Mutating a minibinder against Bud32

The starting design is a helical minibinder of 82 residues, lying against a patch of loops, strands and a helix on the tRNA A-37 threonylcarbamoyl transferase component Bud32 from Verrucomicrobiota.

Target: MRDVKDTLRSLVRIGYDGRVWKTFRGPKADERFANEVRILRHLEERGCPFVPRLLESEPDQLRIVTSNCGQRVEHLSEDRAKQIFAELEAYGVRHDDAEVRNITYRASDGRFCVIDFEFATLLDGPST

Starting binder: GSEKHLSPMERIMRIRLRHLLRILRRKLKKRYPDASDEEIEKKMEFIQNNIGNVVNFLKQPHPEEEIEIAADVLIKEMEQAQ

Structure prediction before any mutation:
């Protein structure tokens, strides 16, 4: 198990099978856990291909297990980042922490991906 | 040649692939300055055969900065796999 992020608000580790383990802790950890679970389930139902897939949810430990979305990008133009977060909004989600640090590149399928949905907002359905 | 039977997208993707591979080779030579040309080509083959699937990436146009990001990640994952 390798540590990827160890902060006051979360511990993120990668298992030997490549799955990502995220434990929520600190202020409002239960709310942030519940929100990320809700958002990831919504995105999966909509078939969003560039976000983590929720594999397990353990509420007693405030822990989720997700698929791996690859490596964080070190830099990306602001215009490209805005486009990526705008694509997410077509799936009914506004990220609300739309920073380049939340963008990865997943080499296994050649996609830029978005991670970390603890502050995201579920929108009221897309316009028809 | 069979190039006249390729769809327009397949032609574009071939051009984009050549560009990506050129950048990847250049970055590998920079990262491994003491490696022989043969060693660099073995790393290119390992990446192409084992590490990535660039089809979705190649279906979209990308500025050179993004191609370099993709190449950097491919190299990083090659190193983590070895």
């Amino acid at each position: 198990m390798r540590d990827v992020k160890d902060t006051l608000r979360s511990l993120v580790r990668i298992g030997y099978d490549g799955r990502v383990w995220k434990t929520f802790r600190g202020p409002k950890a239960d709310e942030r856990f519940a929100n990320e679970v809700r958002i990831l389930r919504h995105l999966e139902e909509r078939g969003c291909p560039f976000v983590p897939r929720l594999l397990e949810s353990e509420p007693d430990q405030l822990r989720i297990v997700t698929s791996n979305c690859g490596q964080r990008v070190e830099h990306l133009s602001e215009d490209r980042a805005k486009q990526i977060f705008a694509e997410l909004e077509a799936y009914g989600v506004r990220h609300d922490d739309a920073e380049v640090r939340n963008i990865t590149y997943r080499a296994s399928d050649g996609r830029f991906c978005v991670i970390d949905f603890e502050f995201a907002t579920l929108l009221d359905g897309p316009s028809t | 040649g069979s190039e006249k039977h390729l769809s327009p997208m397949e032609r574009i993707m071939r051009i984009r692939l050549r560009h990506l591979l050129r950048i990847l080779r250049r970055k590998l030579k920079k990262r491994y300055p003491d490696a022989s040309d043969e060693e660099i080509e073995k790393k290119m083959e390992f990446i192409q055969n084992n590490i990535g699937n660039v089809v979705n990436f190649l279906k979209q146009p990308h500025p050179e900065e993004e191609i370099e990001i993709a190449a950097d990640v491919l190299i990083k994952e090659m190193e983590q796999a070895q």

The binder's fourth helix supplies much of the interface. Its E66 forms a salt bridge with target R80, I69 rests on target V73, H75 and F112, and A70 and V73 cover target Y105. Further along, K76 and Q80 reach target Q71. Binder N53, N56 and F57 hydrogen-bond to the target backbone around A107 to G110.

Every structure and verdict here comes from prediction, with no affinity measured. Each mutant is compared with the baseline, the best design so far.

The first mutant, E65L with E66K, is flagged for a large loss in predicted affinity. The binder no longer has a reliable placement. E65 only grazed the target, but E66 paired with target R80, and lysine would put two positive charges together. That is a plausible cause, though the mutations aren't separated.

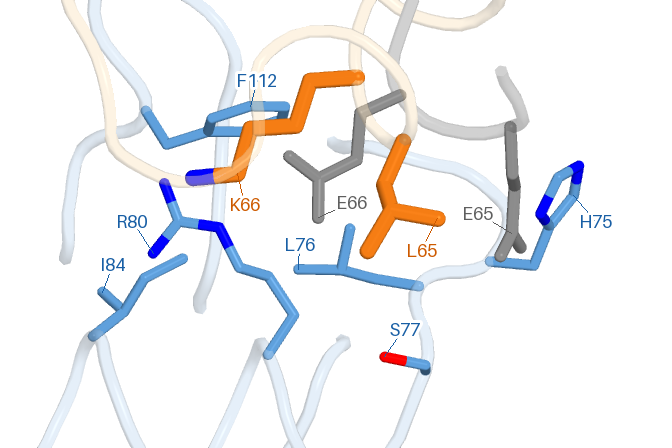
E65L and E66K laid onto the earlier pose near target L76, S77, R80 and F112, with old side chains gray, new ones orange and target residues blue. These views use one predicted model apiece and draw its polar contacts as dashes; the discussion ignores those that don't recur across predictions.

Under E66D and K76Q, predicted affinity moves sharply downward, again with no dependable pose. Aspartate keeps the charge facing target R80 but shortens the reach, while glutamine removes a positive charge beside target Q71. Either or both could be responsible.

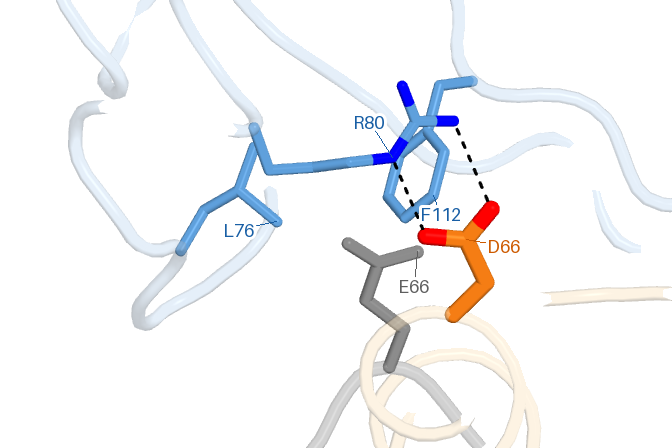
E66D with target L76, R80 and F112.

Computed against the baseline, Q60R with I69A is positive for binding. The smaller A69 keeps target V73 and F112 and trades H75 for L76. Binder E65 now hydrogen-bonds to target S77, and P63 meets target R80. R60 lands near target R111, an unpromising pairing of like charges, so the alanine may be letting the helix settle better, but neither mutation is tested alone. Both enter the baseline.

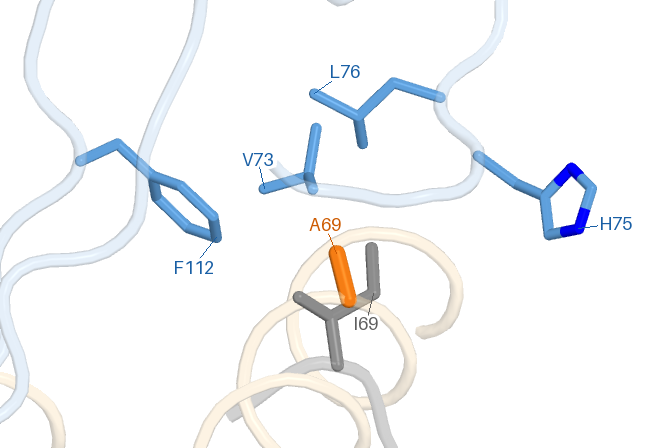
I69A with target V73, H75, L76 and F112.

With G1N and N53D, the binder is predicted to hold the target about as well as the baseline does. Position 1 makes no lasting contact. Position 53 bonds to target A107 backbone to backbone, which aspartate does too. Neither is kept.

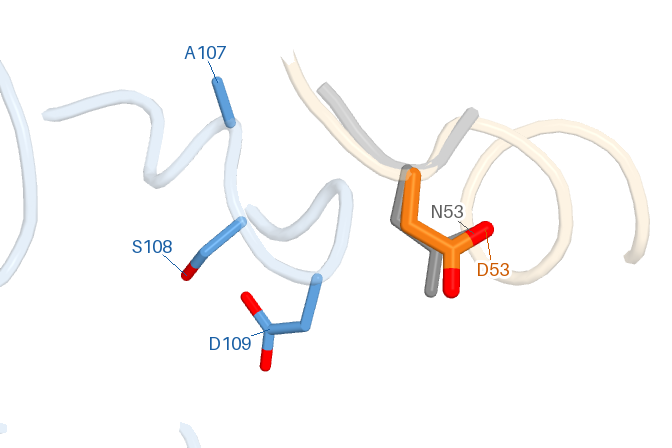
N53D with target A107, S108 and D109.

F57Y registers as a large loss in predicted affinity. The phenylalanine sits against target Y105, G110 and F112, and tyrosine retains only Y105 and G110. The added hydroxyl may be too bulky or too polar for this aromatic patch.

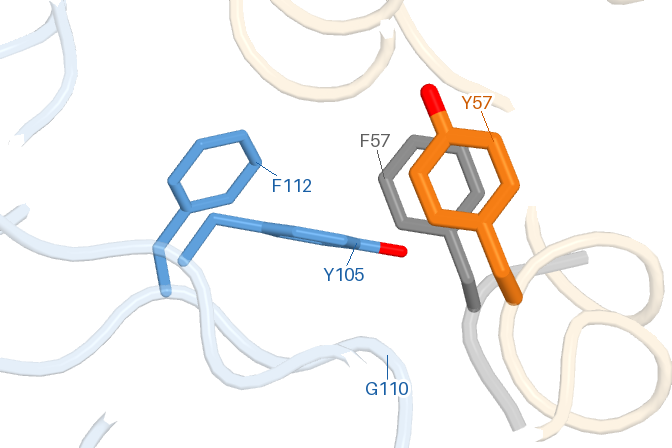
F57Y with target Y105, G110 and F112.

Under P8G, predicted affinity hardly moves. This position in the binder's first helix has no steady contact with the target as either rigid proline or flexible glycine, and the proline stays.

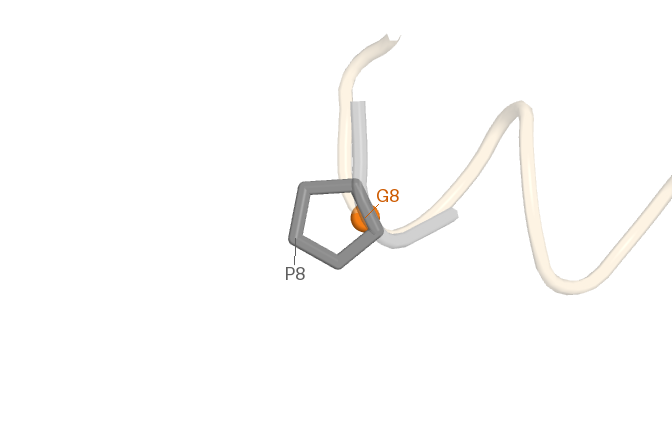
P8G, with no target residue close enough to draw.

K76G computes as negative for binding. The lysine hydrogen-bonds to the backbone of target R72, whereas glycine only brushes target Q71. Binder L74 also leaves target Y105, and a new salt bridge from binder R31 to target E74 doesn't make up the difference. Losing the lysine's reach probably matters, and glycine may also loosen the helix.

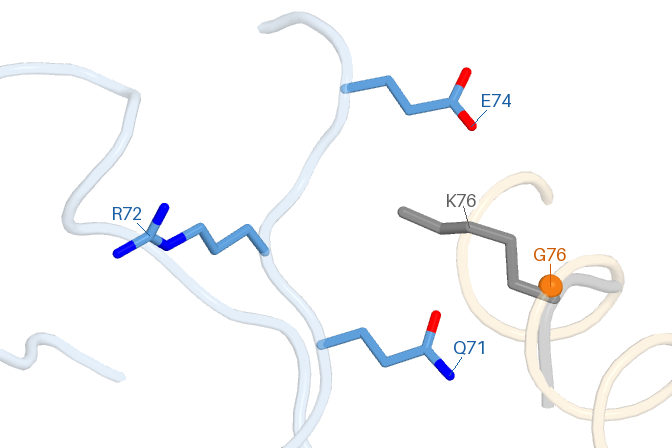
K76G with target Q71, R72 and E74.

With E66D alone, the binder is predicted to bind more tightly. Aspartate preserves the salt bridge to target R80 and the contact with F112, and now packs against R80 too. Binder H62 also reaches target F112. The shorter acid seems to allow a snugger fit, and it joins the baseline. Its earlier failure came alongside K76Q and before Q60R and I69A, so context evidently matters.

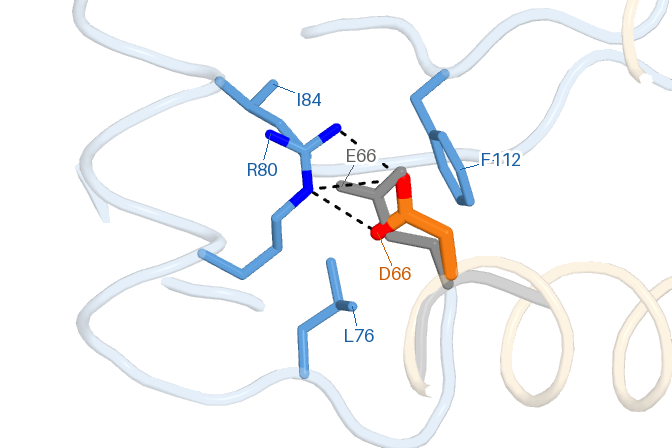
E66D with target L76, R80, I84 and F112.

A70F is flagged for a steep drop in predicted affinity. The ring touches target Y105, as alanine did, but binder F57 and H62 both lose target F112, and N53 loses its backbone bond to target A107. The extra bulk may be wedging the surfaces apart.

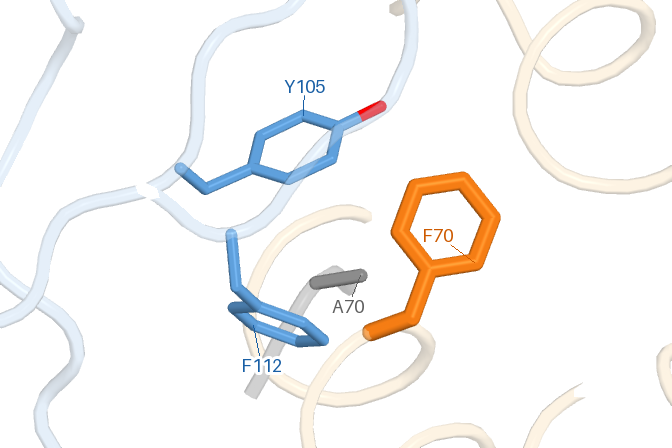
A70F with target Y105 and F112.

Under E65V, predicted affinity falls a long way. The glutamate lies against target L76, S77 and R80, hydrogen-bonding to both the side chain and backbone of S77. Valine cannot make those bonds and retains only L76, while binder F57 and H62 slip off target F112. The glutamate appears to have become an anchor.

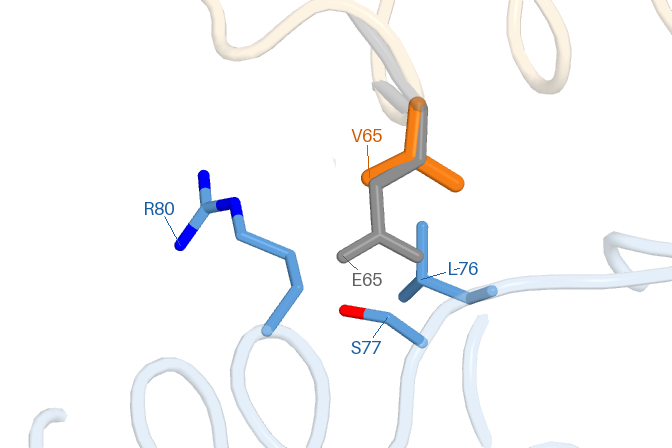
E65V with target L76, S77 and R80.

Computed against the baseline, I51L is flat for binding. Either side chain just skims target A107. Binder N53 and N56 pick up contact with target D109 to no apparent benefit, so the isoleucine stays.

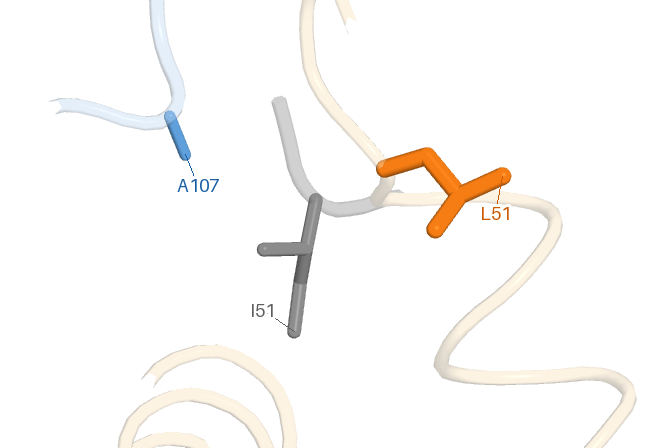
I51L with target A107.

With F57I and D72M, the binder is expected to bind much like the baseline. Isoleucine gives up target G110 but still covers Y105 and F112, suggesting that a nonpolar side chain can serve without a ring. Methionine removes a negative charge near target E74. One effect could be masking the other, and neither mutation is kept.

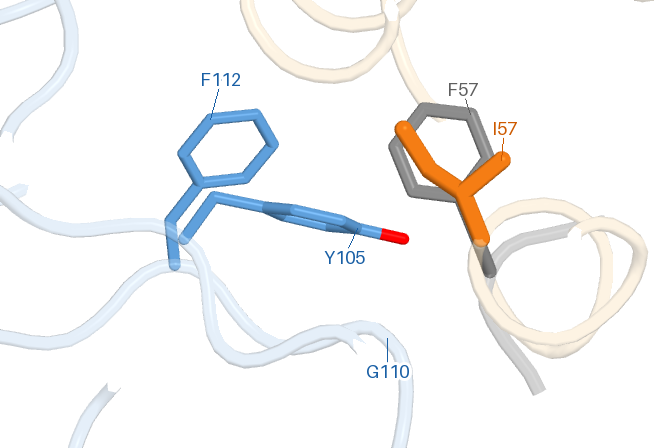
F57I with target Y105, G110 and F112.

N56A registers as neutral for predicted affinity. The asparagine is by now only in glancing contact with target D109 and G110. Alanine rests on D109, and binder R60 gains a hydrogen bond to that residue's backbone. The asparagine looks dispensable, but the baseline is unchanged.

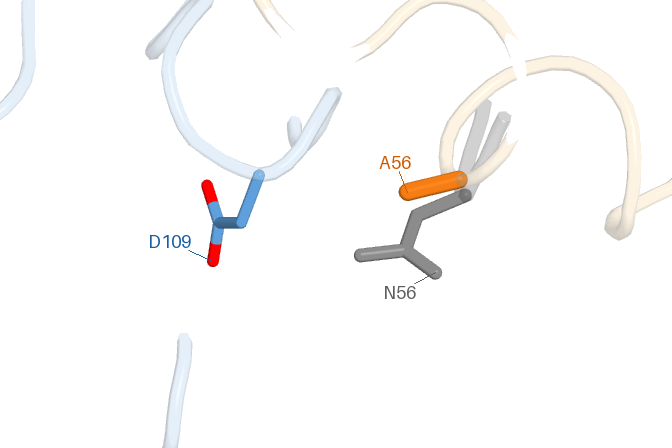
N56A with target D109.

Under R60H and A70Y, predicted affinity moves far downward, and no reliable pose emerges. Histidine should ease the repulsion from target R111, while tyrosine puts another large ring against target Y105. Given A70F, crowding is the likelier explanation, though R60H can't be cleared.

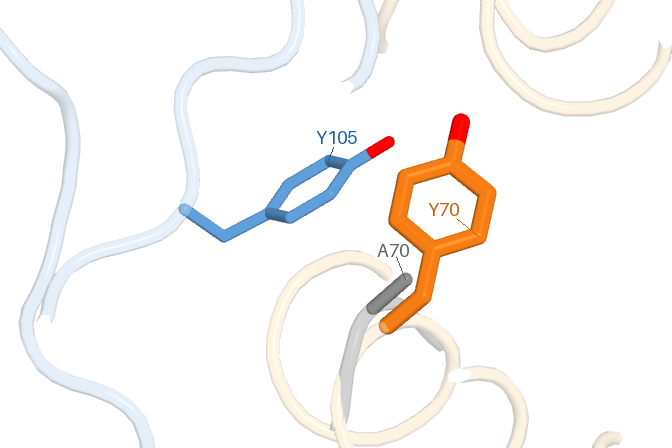
A70Y with target Y105.

E65R with E77R computes as strongly negative for binding, also without a settled pose. Binder E77 only skirted target Q71 and A107. Replacing E65, however, removes the acid that bonds to target S77 and brings a positive charge toward R80. That fits the E65V result, although both charge reversals may contribute.

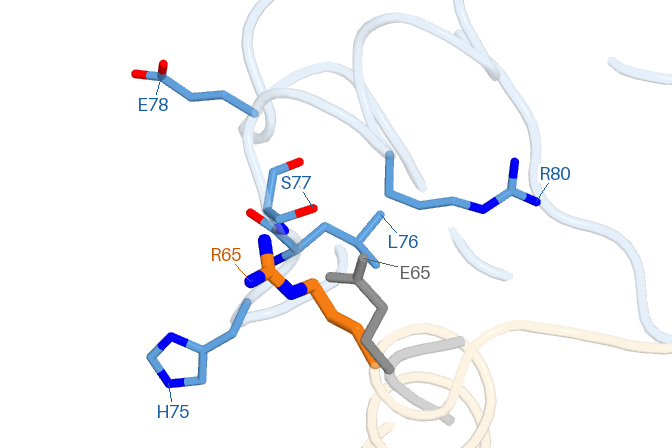
E65R laid onto the earlier pose near target H75, L76, S77, E78 and R80.

With A70M, the binder is predicted to bind far more loosely. Methionine still touches target Y105, but as with A70F, binder F57 and H62 lose target F112 and N53 loses its bond to target A107. Even a flexible side chain seems too much at this length.

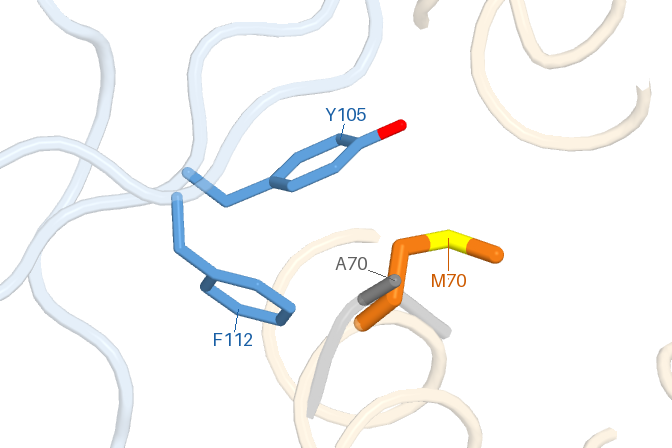
A70M with target Y105 and F112.

N56A with A70V leaves predicted affinity about level. A56 again rests on target D109, and valine reaches both target Y105 and F112. Binder F57 loses target F112 here too, but H62 holds on. Since N56A alone is neutral, position 70 apparently has room for valine. Neither mutation is adopted.

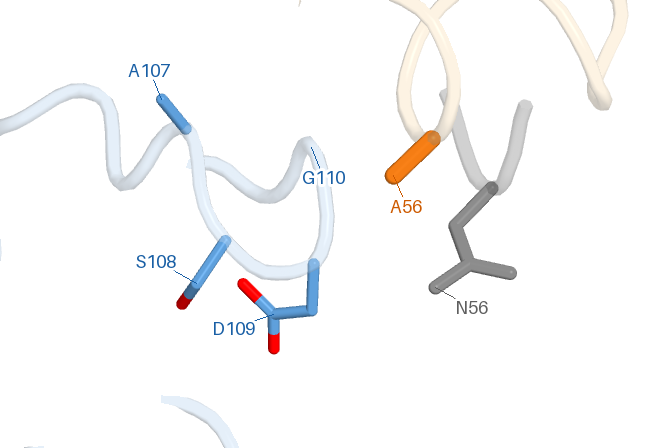
N56A with target A107, S108, D109 and G110.

The best design overall carries Q60R, E66D and I69A, and is predicted to bind far better than the start, with a confidently modelled interface.

Final binder: GSEKHLSPMERIMRIRLRHLLRILRRKLKKRYPDASDEEIEKKMEFIQNNIGNVVNFLKRPHPEEDIEAAADVLIKEMEQAQ

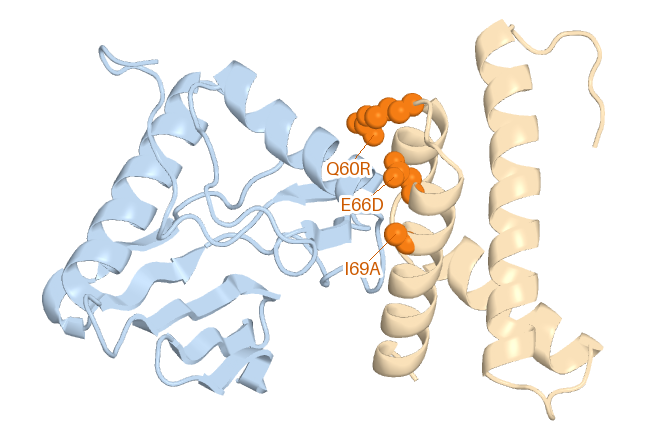
The final complex, with the target pale blue, the binder pale orange and side chains changed from the start as orange spheres.

The predictions favor acids at binder positions 65 and 66: glutamate to hydrogen-bond with target S77, and, in this final setting, aspartate to pair with target R80. Every mutant with a hydrophobic or positive residue at either position fares much worse.

Over target V73, Y105 and F112, they favor a compact nonpolar surface. That means alanine at binder 69, which arrived together with R60, alanine or valine at 70, and phenylalanine or perhaps isoleucine at 57. Tyrosine at 57 and long or aromatic side chains at 70 are best avoided. At the edge, they favor keeping binder K76 to reach the backbone of target R72, while binder positions 1, 8, 51, 53 and 56 tolerate the changes tried.